Substitutions in a minibinder against a PTS sugar transporter subunit

The target is subunit IIB of a bacterial phosphotransferase system (PTS) sugar transporter from the Terrabacteria group, or possibly one domain of it. Its binding site is a patch of helices and neighboring loops.

Target sequence: MPVKTIMLVCNAGMSTSMLVNKMNQVVEKENKEYTIFAVSSSRVQEEIASKNIDLILLGPQIRYMEDSIKSQVGDVPVHVIDMLDYGTMNAAHVLQTVEDYIMKDDTNE

Starting binder, 87 residues: NIIEDARKIVEKLKDMKENMSPEEYEEPLEQIVATIDILEAEGKKNKEFLKIAIKALEIVLEMVTDPEQKEEAKEYIEDERKLLAAQ

Predicted complex (target, then binder):
């Protein structure tokens, strides 16, 4: 399967980059093929234009931007990270949720 | 009360820094940072919150060991100082 690219979006702060680092540690440890990175909400259009993004995850603090971001990214799926996972930095469960979305999409081909 | 929550965060950070090694506090520190980020969304227009949040982030800056996280903490502190000055 081709490598899947996952973009996390949040505003100012440092917790989303910490979550991405923890998710990448899980990816490396389990030898999975994901590219995971974070950007601020102001850079979403730029990143969509320059990269093939398979899934967008929103930090829960910017849930209110969900519709705006969906309008910017076309058919790319957009999901809000669960508040409990985010607040506890449960990177493994966030990644499991990503895999559930991707597996669901593959089976609906 | 976001002011009281922010004060509790400062005291918790001081206790963790004094009593825990970096390996011990890595995970709870990340959770505290996530809490700060959530509270900041509500408190960024409150002068007293901003003063306390800056104190908390200064302790976070001292406790993080990753050079990229240190730079992110410095930028966060600067952003909060600008918000405070604009009040």
């Amino acid at each position: 399967m081709p490598v899947k690219t996952i973009m996390l979006v949040c505003n100012a702060g440092m917790s989303t980059s910490m979550l991405v680092n923890k998710m990448n540690q899980v990816v490396e440890k389990e030898n999975k093929e994901y590219t995971i990175f974070a950007v601020s909400s102001s850079r979403v259009q730029e990143e969509i234009a320059s990269k093939n993004i398979d899934l967008i995850l929103l930090g829960p603090q910017i849930r209110y931007m969900e519709d705006s971001i969906k309008s910017q990214v076309g058919d790319v799926p957009v999901h809000v990270i669960d508040m409990l996972d985010y607040g506890t930095m449960n990177a493994a469960h966030v990644l499991q949720t990503v895999e559930d979305y991707i597996m669901k999409d593959d089976t609906n081909e | 009360n976001i002011i009281e929550d922010a004060r509790k965060i400062v005291e918790k950070l001081k206790d963790m820094k004094e009593n825990m090694s970096p390996e011990e506090y890595e995970e709870p520190l990340e959770q505290i940072v996530a809490t700060i980020d959530i509270l900041e969304a509500e408190g960024k227009k409150n002068k007293e919150f901003l003063k306390i949040a800056i104190k908390a982030l200064e302790i976070v800056l001292e406790m993080v060991t990753d050079p990229e996280q240190k730079e992110e903490a410095k930028e966060y502190i600067e952003d909060e100082r600008k918000l405070l000055a604009a009040q």

All structures and binding changes described here are computed, and none is measured in the lab. The binder's second helix lies across the site, and its third and fourth helices also reach the target's Met14. Every substitution is in the binder, and each mutant is made from and compared with the running best, initially the starting design.

What happens with D37W and Q69E together? Asp37 packs against the target's Gly13 and hydrogen-bonds to the Met14 and Ser15 backbone and the Ser15 side chain. Gln69 rests on the target's Met18.

Prediction: The mutant is disfavored by the calculation and has no reliable binding pose. Tryptophan cannot replace a carboxylate as an acceptor of backbone hydrogen bonds, a plausible cause, although Glu69 may also contribute.

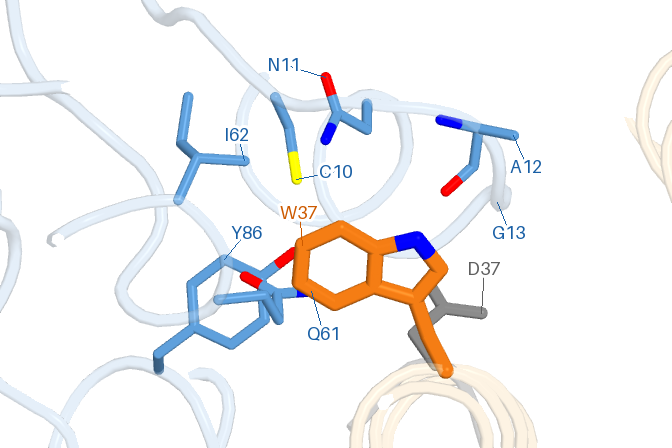
D37W laid onto the earlier design's pose near target Ala12, Gly13 and Tyr86, with the old side chain gray, the new one orange and target residues blue. Here and below, any dashes link polar atoms that lie close in one sampled model; a bond that most other predictions lack is treated as absent in the text.

How does Q69Y fare, putting an aromatic ring where Gln69 touches the target's Met18?

Prediction: It is expected to bind more weakly, and its placement is uncertain. Aromatic rings often pack well against methionine, so the contacts offer no clear explanation.

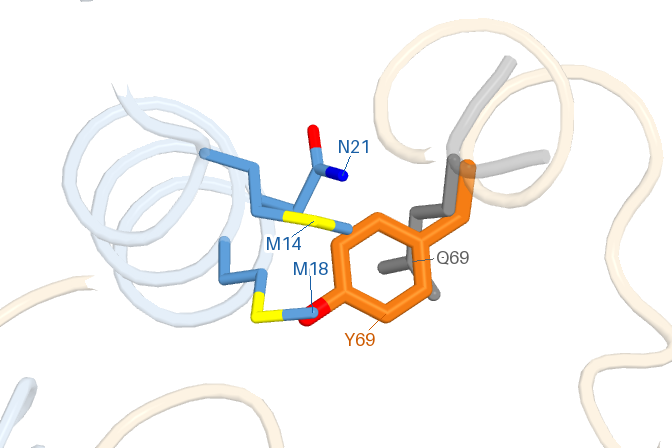
Q69Y laid onto the earlier design's pose beside target Met14, Met18 and Asn21.

What about E27R with E30D? Glu27 grazes the target's Lys22, while Glu30 forms a salt bridge with that lysine and packs against it and Met18.

Prediction: The calculation disfavors the pair and settles on no dependable pose. Arginine might repel the lysine, and the shorter Asp30 might reach it less easily.

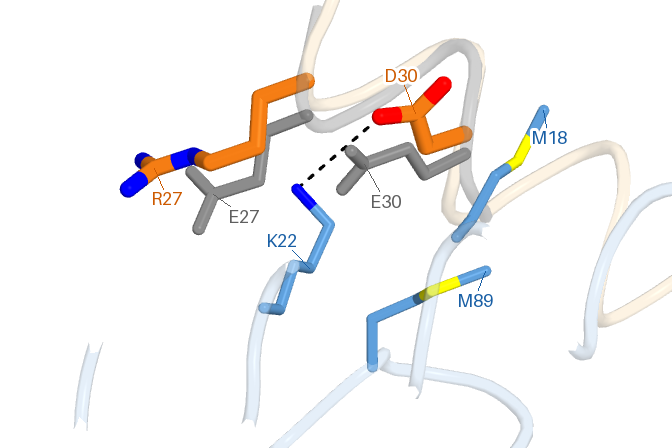
E30D and E27R with target Met18, Lys22 and Met89.

Suppose E30D is paired with E27N instead, altering the same glutamates beside the target's Lys22. What follows?

Prediction: Weaker binding is again predicted, with no convincing pose. Asparagine is neutral, so repulsion cannot explain both results. The shared Asp30 is a suspect, but both mutants also remove the negative charge at position 27.

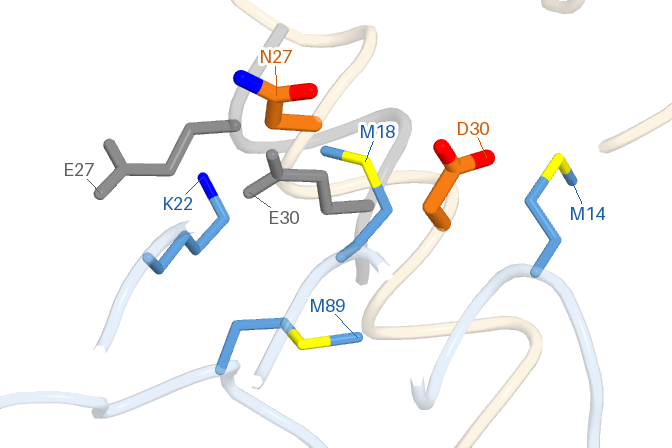
E30D and E27N with target Met14, Met18, Lys22 and Met89.

What do I38Y and V60L do together? Ile38 contacts the target's Met83, and Val60, in the third helix, contacts its Met14.

Prediction: This mutant is disfavored by the calculation, which cannot place it with confidence. Both side chains grow, and either could crowd the interface.

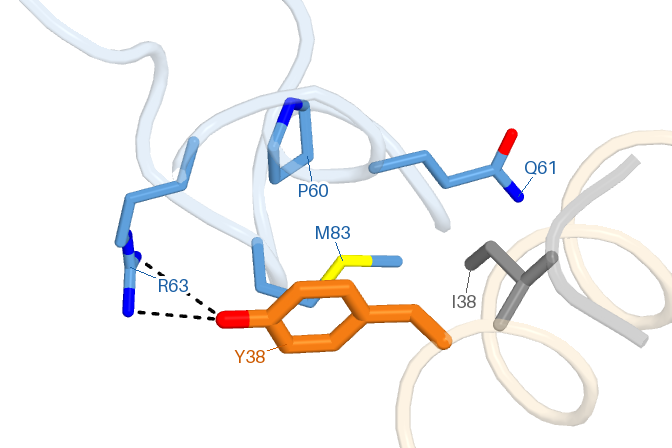
I38Y with target Pro60, Gln61, Arg63 and Met83.

How does V60L fare with E30L? These replace the valine against the target's Met14 and the glutamate that meets its Met18 and Lys22.

Prediction: The pair is predicted to bind more weakly and lacks a trustworthy pose. Leucine cannot form the salt bridge, though added bulk at position 60 could also be responsible.

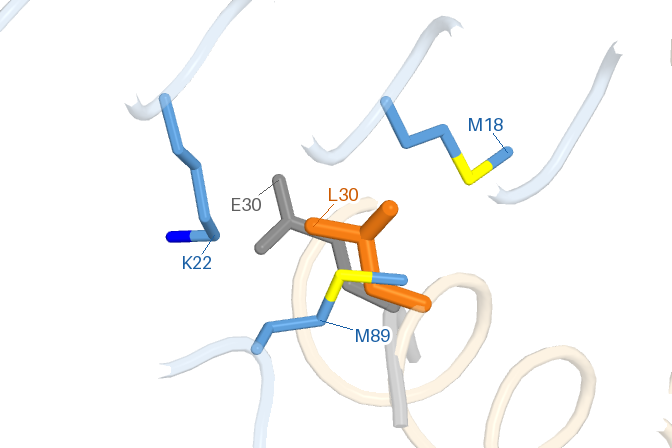
E30L with target Met18, Lys22 and Met89.

What is the effect of E40Q, at a second-helix glutamate with no steady target contact?

Prediction: The calculation favors it, and it becomes the running best. Gln40 only brushes the target's Ala12, too little to explain the gain. Removing a negative charge one turn from Asp37 may help that residue settle against the target.

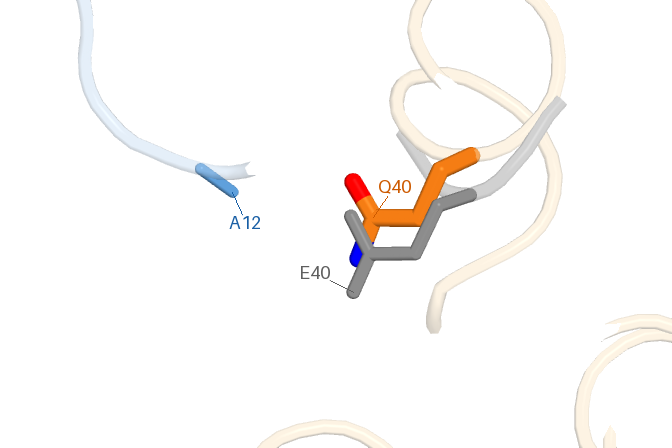
E40Q with target Ala12.

What happens when A41P replaces the alanine that packs against the target's Gln61?

Prediction: Computed binding is about the same, so the running best stands. Pro41 keeps the Gln61 contact. Proline often disrupts helices, but may be tolerated because it falls near the end of this one.

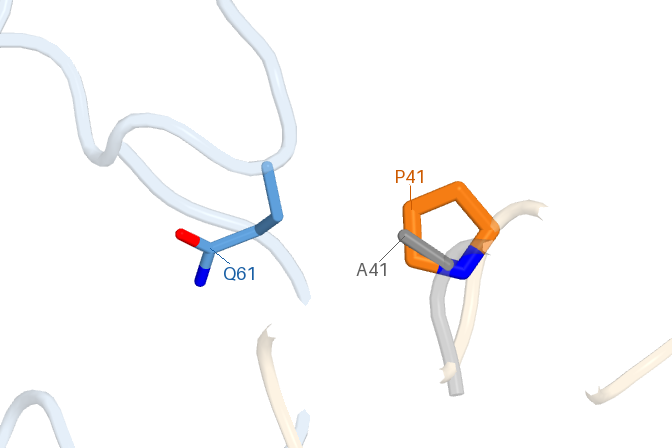
A41P with target Gln61.

How does E30D combine with E72Y? Glu30 now lies against the target's Met18 and Met89 and pairs with Lys22. Glu72 touches the target's Met14 and hydrogen-bonds to Ser17.

Prediction: Far weaker binding is predicted, and no reliable pose emerges. Asp30 may be too short for its partners, or Tyr72 too bulky for its space.

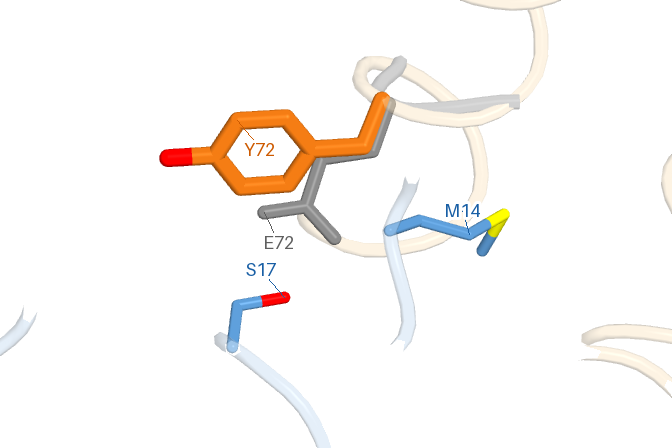
E72Y laid onto the earlier design's pose beside target Met14 and Ser17.

What about A34V with Y76L? Ala34 sits against the target's Tyr86, Gly87 and Met89, and Tyr76 covers its Gly13 and Met14.

Prediction: The calculation strongly disfavors the mutant and leaves its position unresolved. Branched valine may crowd a close approach, while leucine lacks the flat face that tyrosine offers the target's loop.

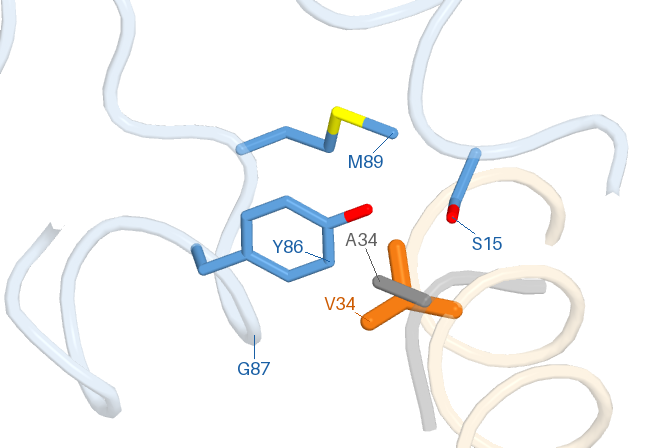
A34V with target Ser15, Tyr86, Gly87 and Met89.

What do E27D and Q69Y do together? In the running best, Glu27 has no steady target contact, and Gln69 only skims the target's Met14 and Met18.

Prediction: This mutant is predicted to bind more tightly, and both substitutions are carried forward. Asp27 forms a salt bridge with the target's Lys22. Tyr69 packs against target Met14 and Met18 and hydrogen-bonds to Asn21, while the binder's Ala34 loses touch with Met89. Since Q69Y alone was disfavored in the starting design, its value seems to depend on Asp27, Gln40 or both.

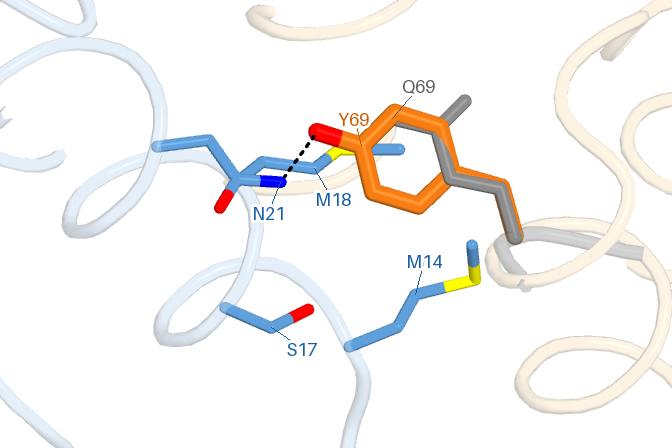
Q69Y with target Met14, Ser17, Met18 and Asn21.

What follows from D27S with Y69L? Asp27 pairs with the target's Lys22, and Tyr69 meets its Met14, Met18 and Asn21.

Prediction: Binding is expected to be much weaker, with no dependable pose. Serine has no charge for the salt bridge and leucine no hydroxyl for the hydrogen bond, so either loss could matter.

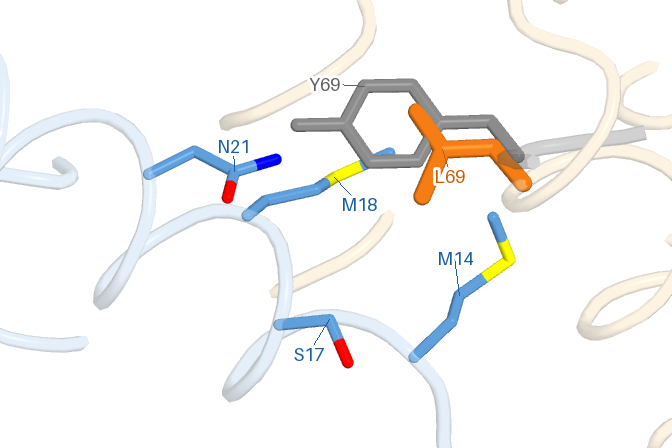
Y69L with target Met14, Ser17, Met18 and Asn21.

How do D5A and D66S fare? Asp5 is in the first helix and Asp66 in a loop, and neither steadily touches the target.

Prediction: The pair is favored by the calculation and joins the running best. Neither new residue makes a steady contact, so the interface does not explain the gain. Alanine's preference for helices or the reduced negative charge might act indirectly.

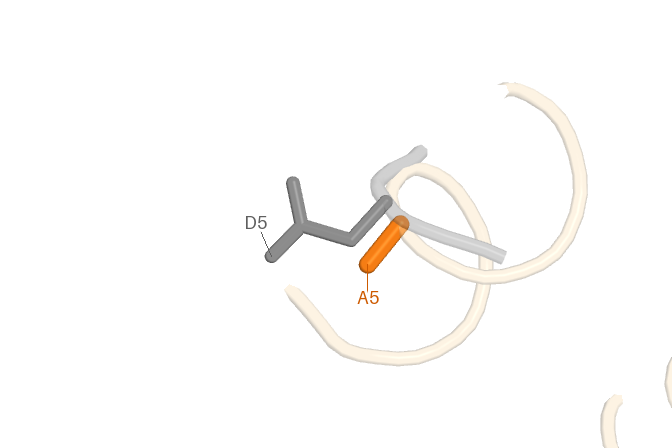
D5A, with no target residue close enough to be drawn.

What happens with E30A and A34Y? Glu30 packs on the target's Met18 and Met89 and bridges to Lys22, while Ala34 rests against its Tyr86.

Prediction: The mutant is strongly disfavored by the calculation. Ala30 still touches both methionines but loses the salt bridge, and Tyr34 meets target Ser15, Tyr86 and Gly87. The binder's Asp37 and Tyr76 lose contact with target Gly13, and Ile38 with target Met83. The large ring may wedge the surfaces apart, although its effect cannot be separated from the lost charge.

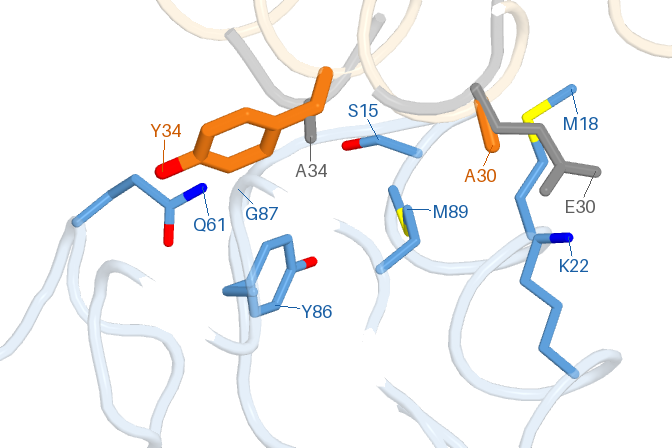
A34Y and E30A with target Ser15, Met18, Lys22, Tyr86, Gly87 and Met89.

What does Y69N do alone, replacing the tyrosine that lies on the target's Met14 and Met18 and hydrogen-bonds to Asn21?

Prediction: It is predicted to bind far more weakly. Asn69 scarcely reaches the methionines, and the hydrogen bond is gone. This single substitution shows that Tyr69 matters in the present design, probably because it offers both a broad packing surface and a long reach.

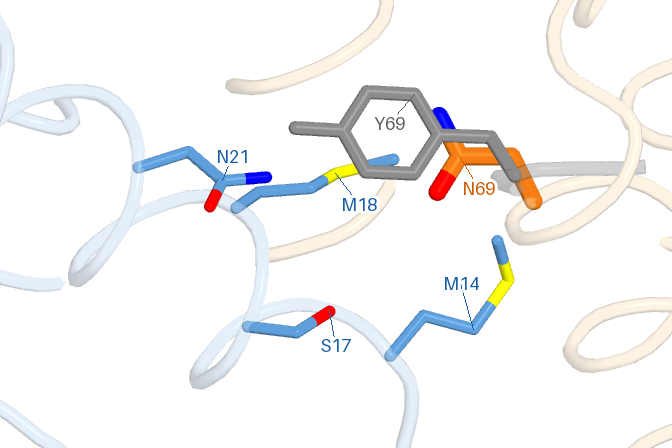
Y69N with target Met14, Ser17, Met18 and Asn21.

How about D27R with A34L, changing the aspartate paired with the target's Lys22 and the alanine against its Tyr86?

Prediction: The calculation disfavors this mutant by a wide margin. Arg27 puts a positive charge close to the lysine, and Leu34 contacts target Ser15, Tyr86 and Gly87. The binder's Gln31 loses its packing and backbone hydrogen bond with target Thr88, and Glu30 leaves target Met89. Repulsion and crowding are both plausible causes.

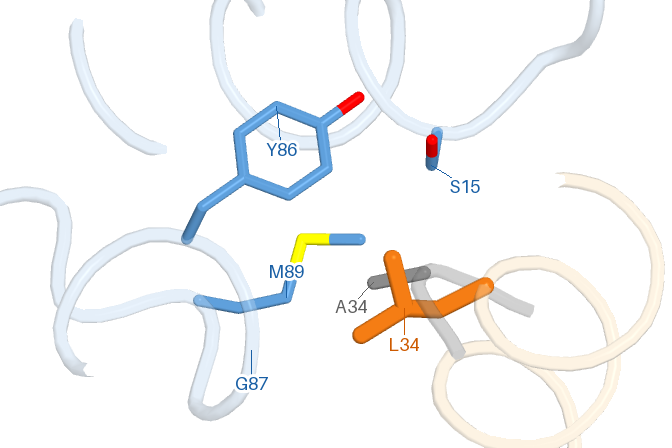
A34L with target Ser15, Tyr86, Gly87 and Met89.

What is the effect of Y76K, at the tyrosine covering the target's Gly13 and Met14?

Prediction: Much weaker binding is predicted. Lys76 makes no steady target contact. The binder's Asp37 gains a contact with target Ala12 but loses Gly13 and its hydrogen bond to the Met14 backbone, and Glu30 slips off target Met89. The ring therefore seems to help seat the target's loop as well as packing against it.

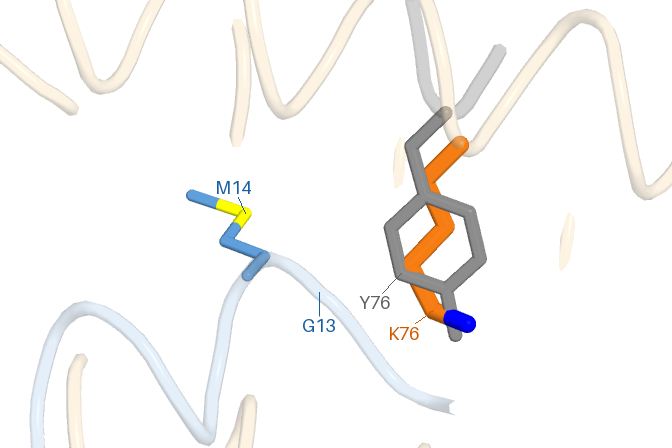
Y76K with target Gly13 and Met14.

What comes of Y69A with Y76R? Both tyrosines touch the target's Met14, with Tyr69 also reaching Met18 and Asn21, and Tyr76 reaching Gly13.

Prediction: The pair is heavily disfavored by the calculation and has no credible pose. Removing both rings probably strips much of the cover from Met14, consistent with the single substitutions at these positions.

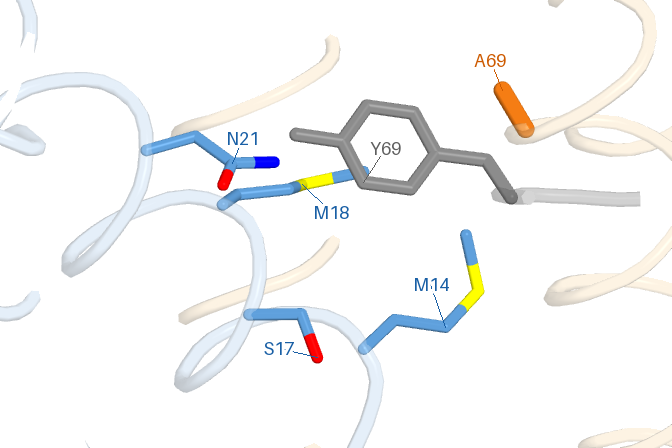
Y69A with target Met14, Ser17, Met18 and Asn21.

How does A41P fare alongside E72S? Ala41 packs against the target's Gln61, while Glu72 touches its Met14 and hydrogen-bonds to Ser17.

Prediction: Tighter binding is predicted, and both substitutions are kept. Pro41 retains the Gln61 contact, and Ser72 stays against Met14 without the Ser17 hydrogen bond. A41P alone made little difference earlier, which points toward Ser72, but that substitution is never tried alone and the contacts do not explain the gain.

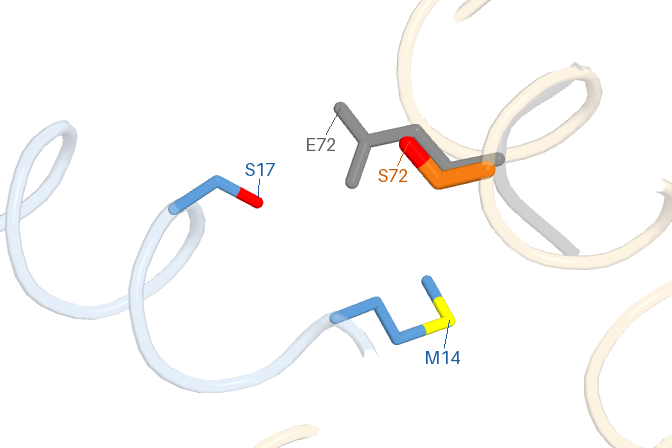
E72S with target Met14 and Ser17.

This mutant is the best design overall, carrying D5A, E27D, E40Q, A41P, D66S, Q69Y and E72S. The calculation favors it far above the starting design and places its interface with confidence.

Final sequence: NIIEAARKIVEKLKDMKENMSPEEYEDPLEQIVATIDILQPEGKKNKEFLKIAIKALEIVLEMVTSPEYKESAKEYIEDERKLLAAQ

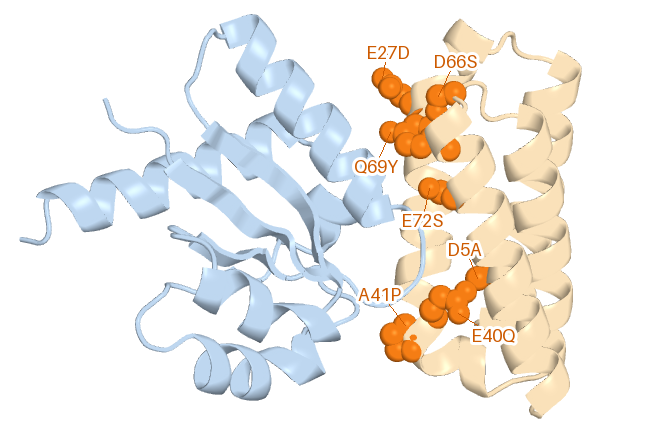
The whole final complex, with the target pale blue, the binder pale orange and the side chains that differ from the start as orange spheres.

For this target, the predictions favor nonpolar cover over Met14 and Met18, edged with polar partners. The clearest evidence is for the binder's Tyr69, which spans both methionines and reaches Asn21, and Tyr76, which lies over Gly13 and Met14. The binder's Val33, Ser72 and Ala73 add packing on Met14, and Glu68 also hydrogen-bonds to Asn21.

Along the binder's second helix, the favored design pairs Asp27 and Glu30 with the target's Lys22, and uses Asp37 to accept hydrogen bonds from the Met14 and Ser15 backbone. Gln31 bonds to the target's Thr88 backbone, a small Ala34 fits against its Tyr86, Gly87 and Met89, and Ile38 meets its Met83 and Tyr86. Neutral glutamine is preferred to glutamate at binder position 40, and the hydrogen bond to target Ser17 appears dispensable.

The predictions argue against replacing either tyrosine once the interface has formed around it. They also disfavor mutants with a positive charge at binder position 27, a shorter or uncharged residue at 30, or extra bulk at 34, 37, 38 or 60, although these warnings all rest on paired substitutions.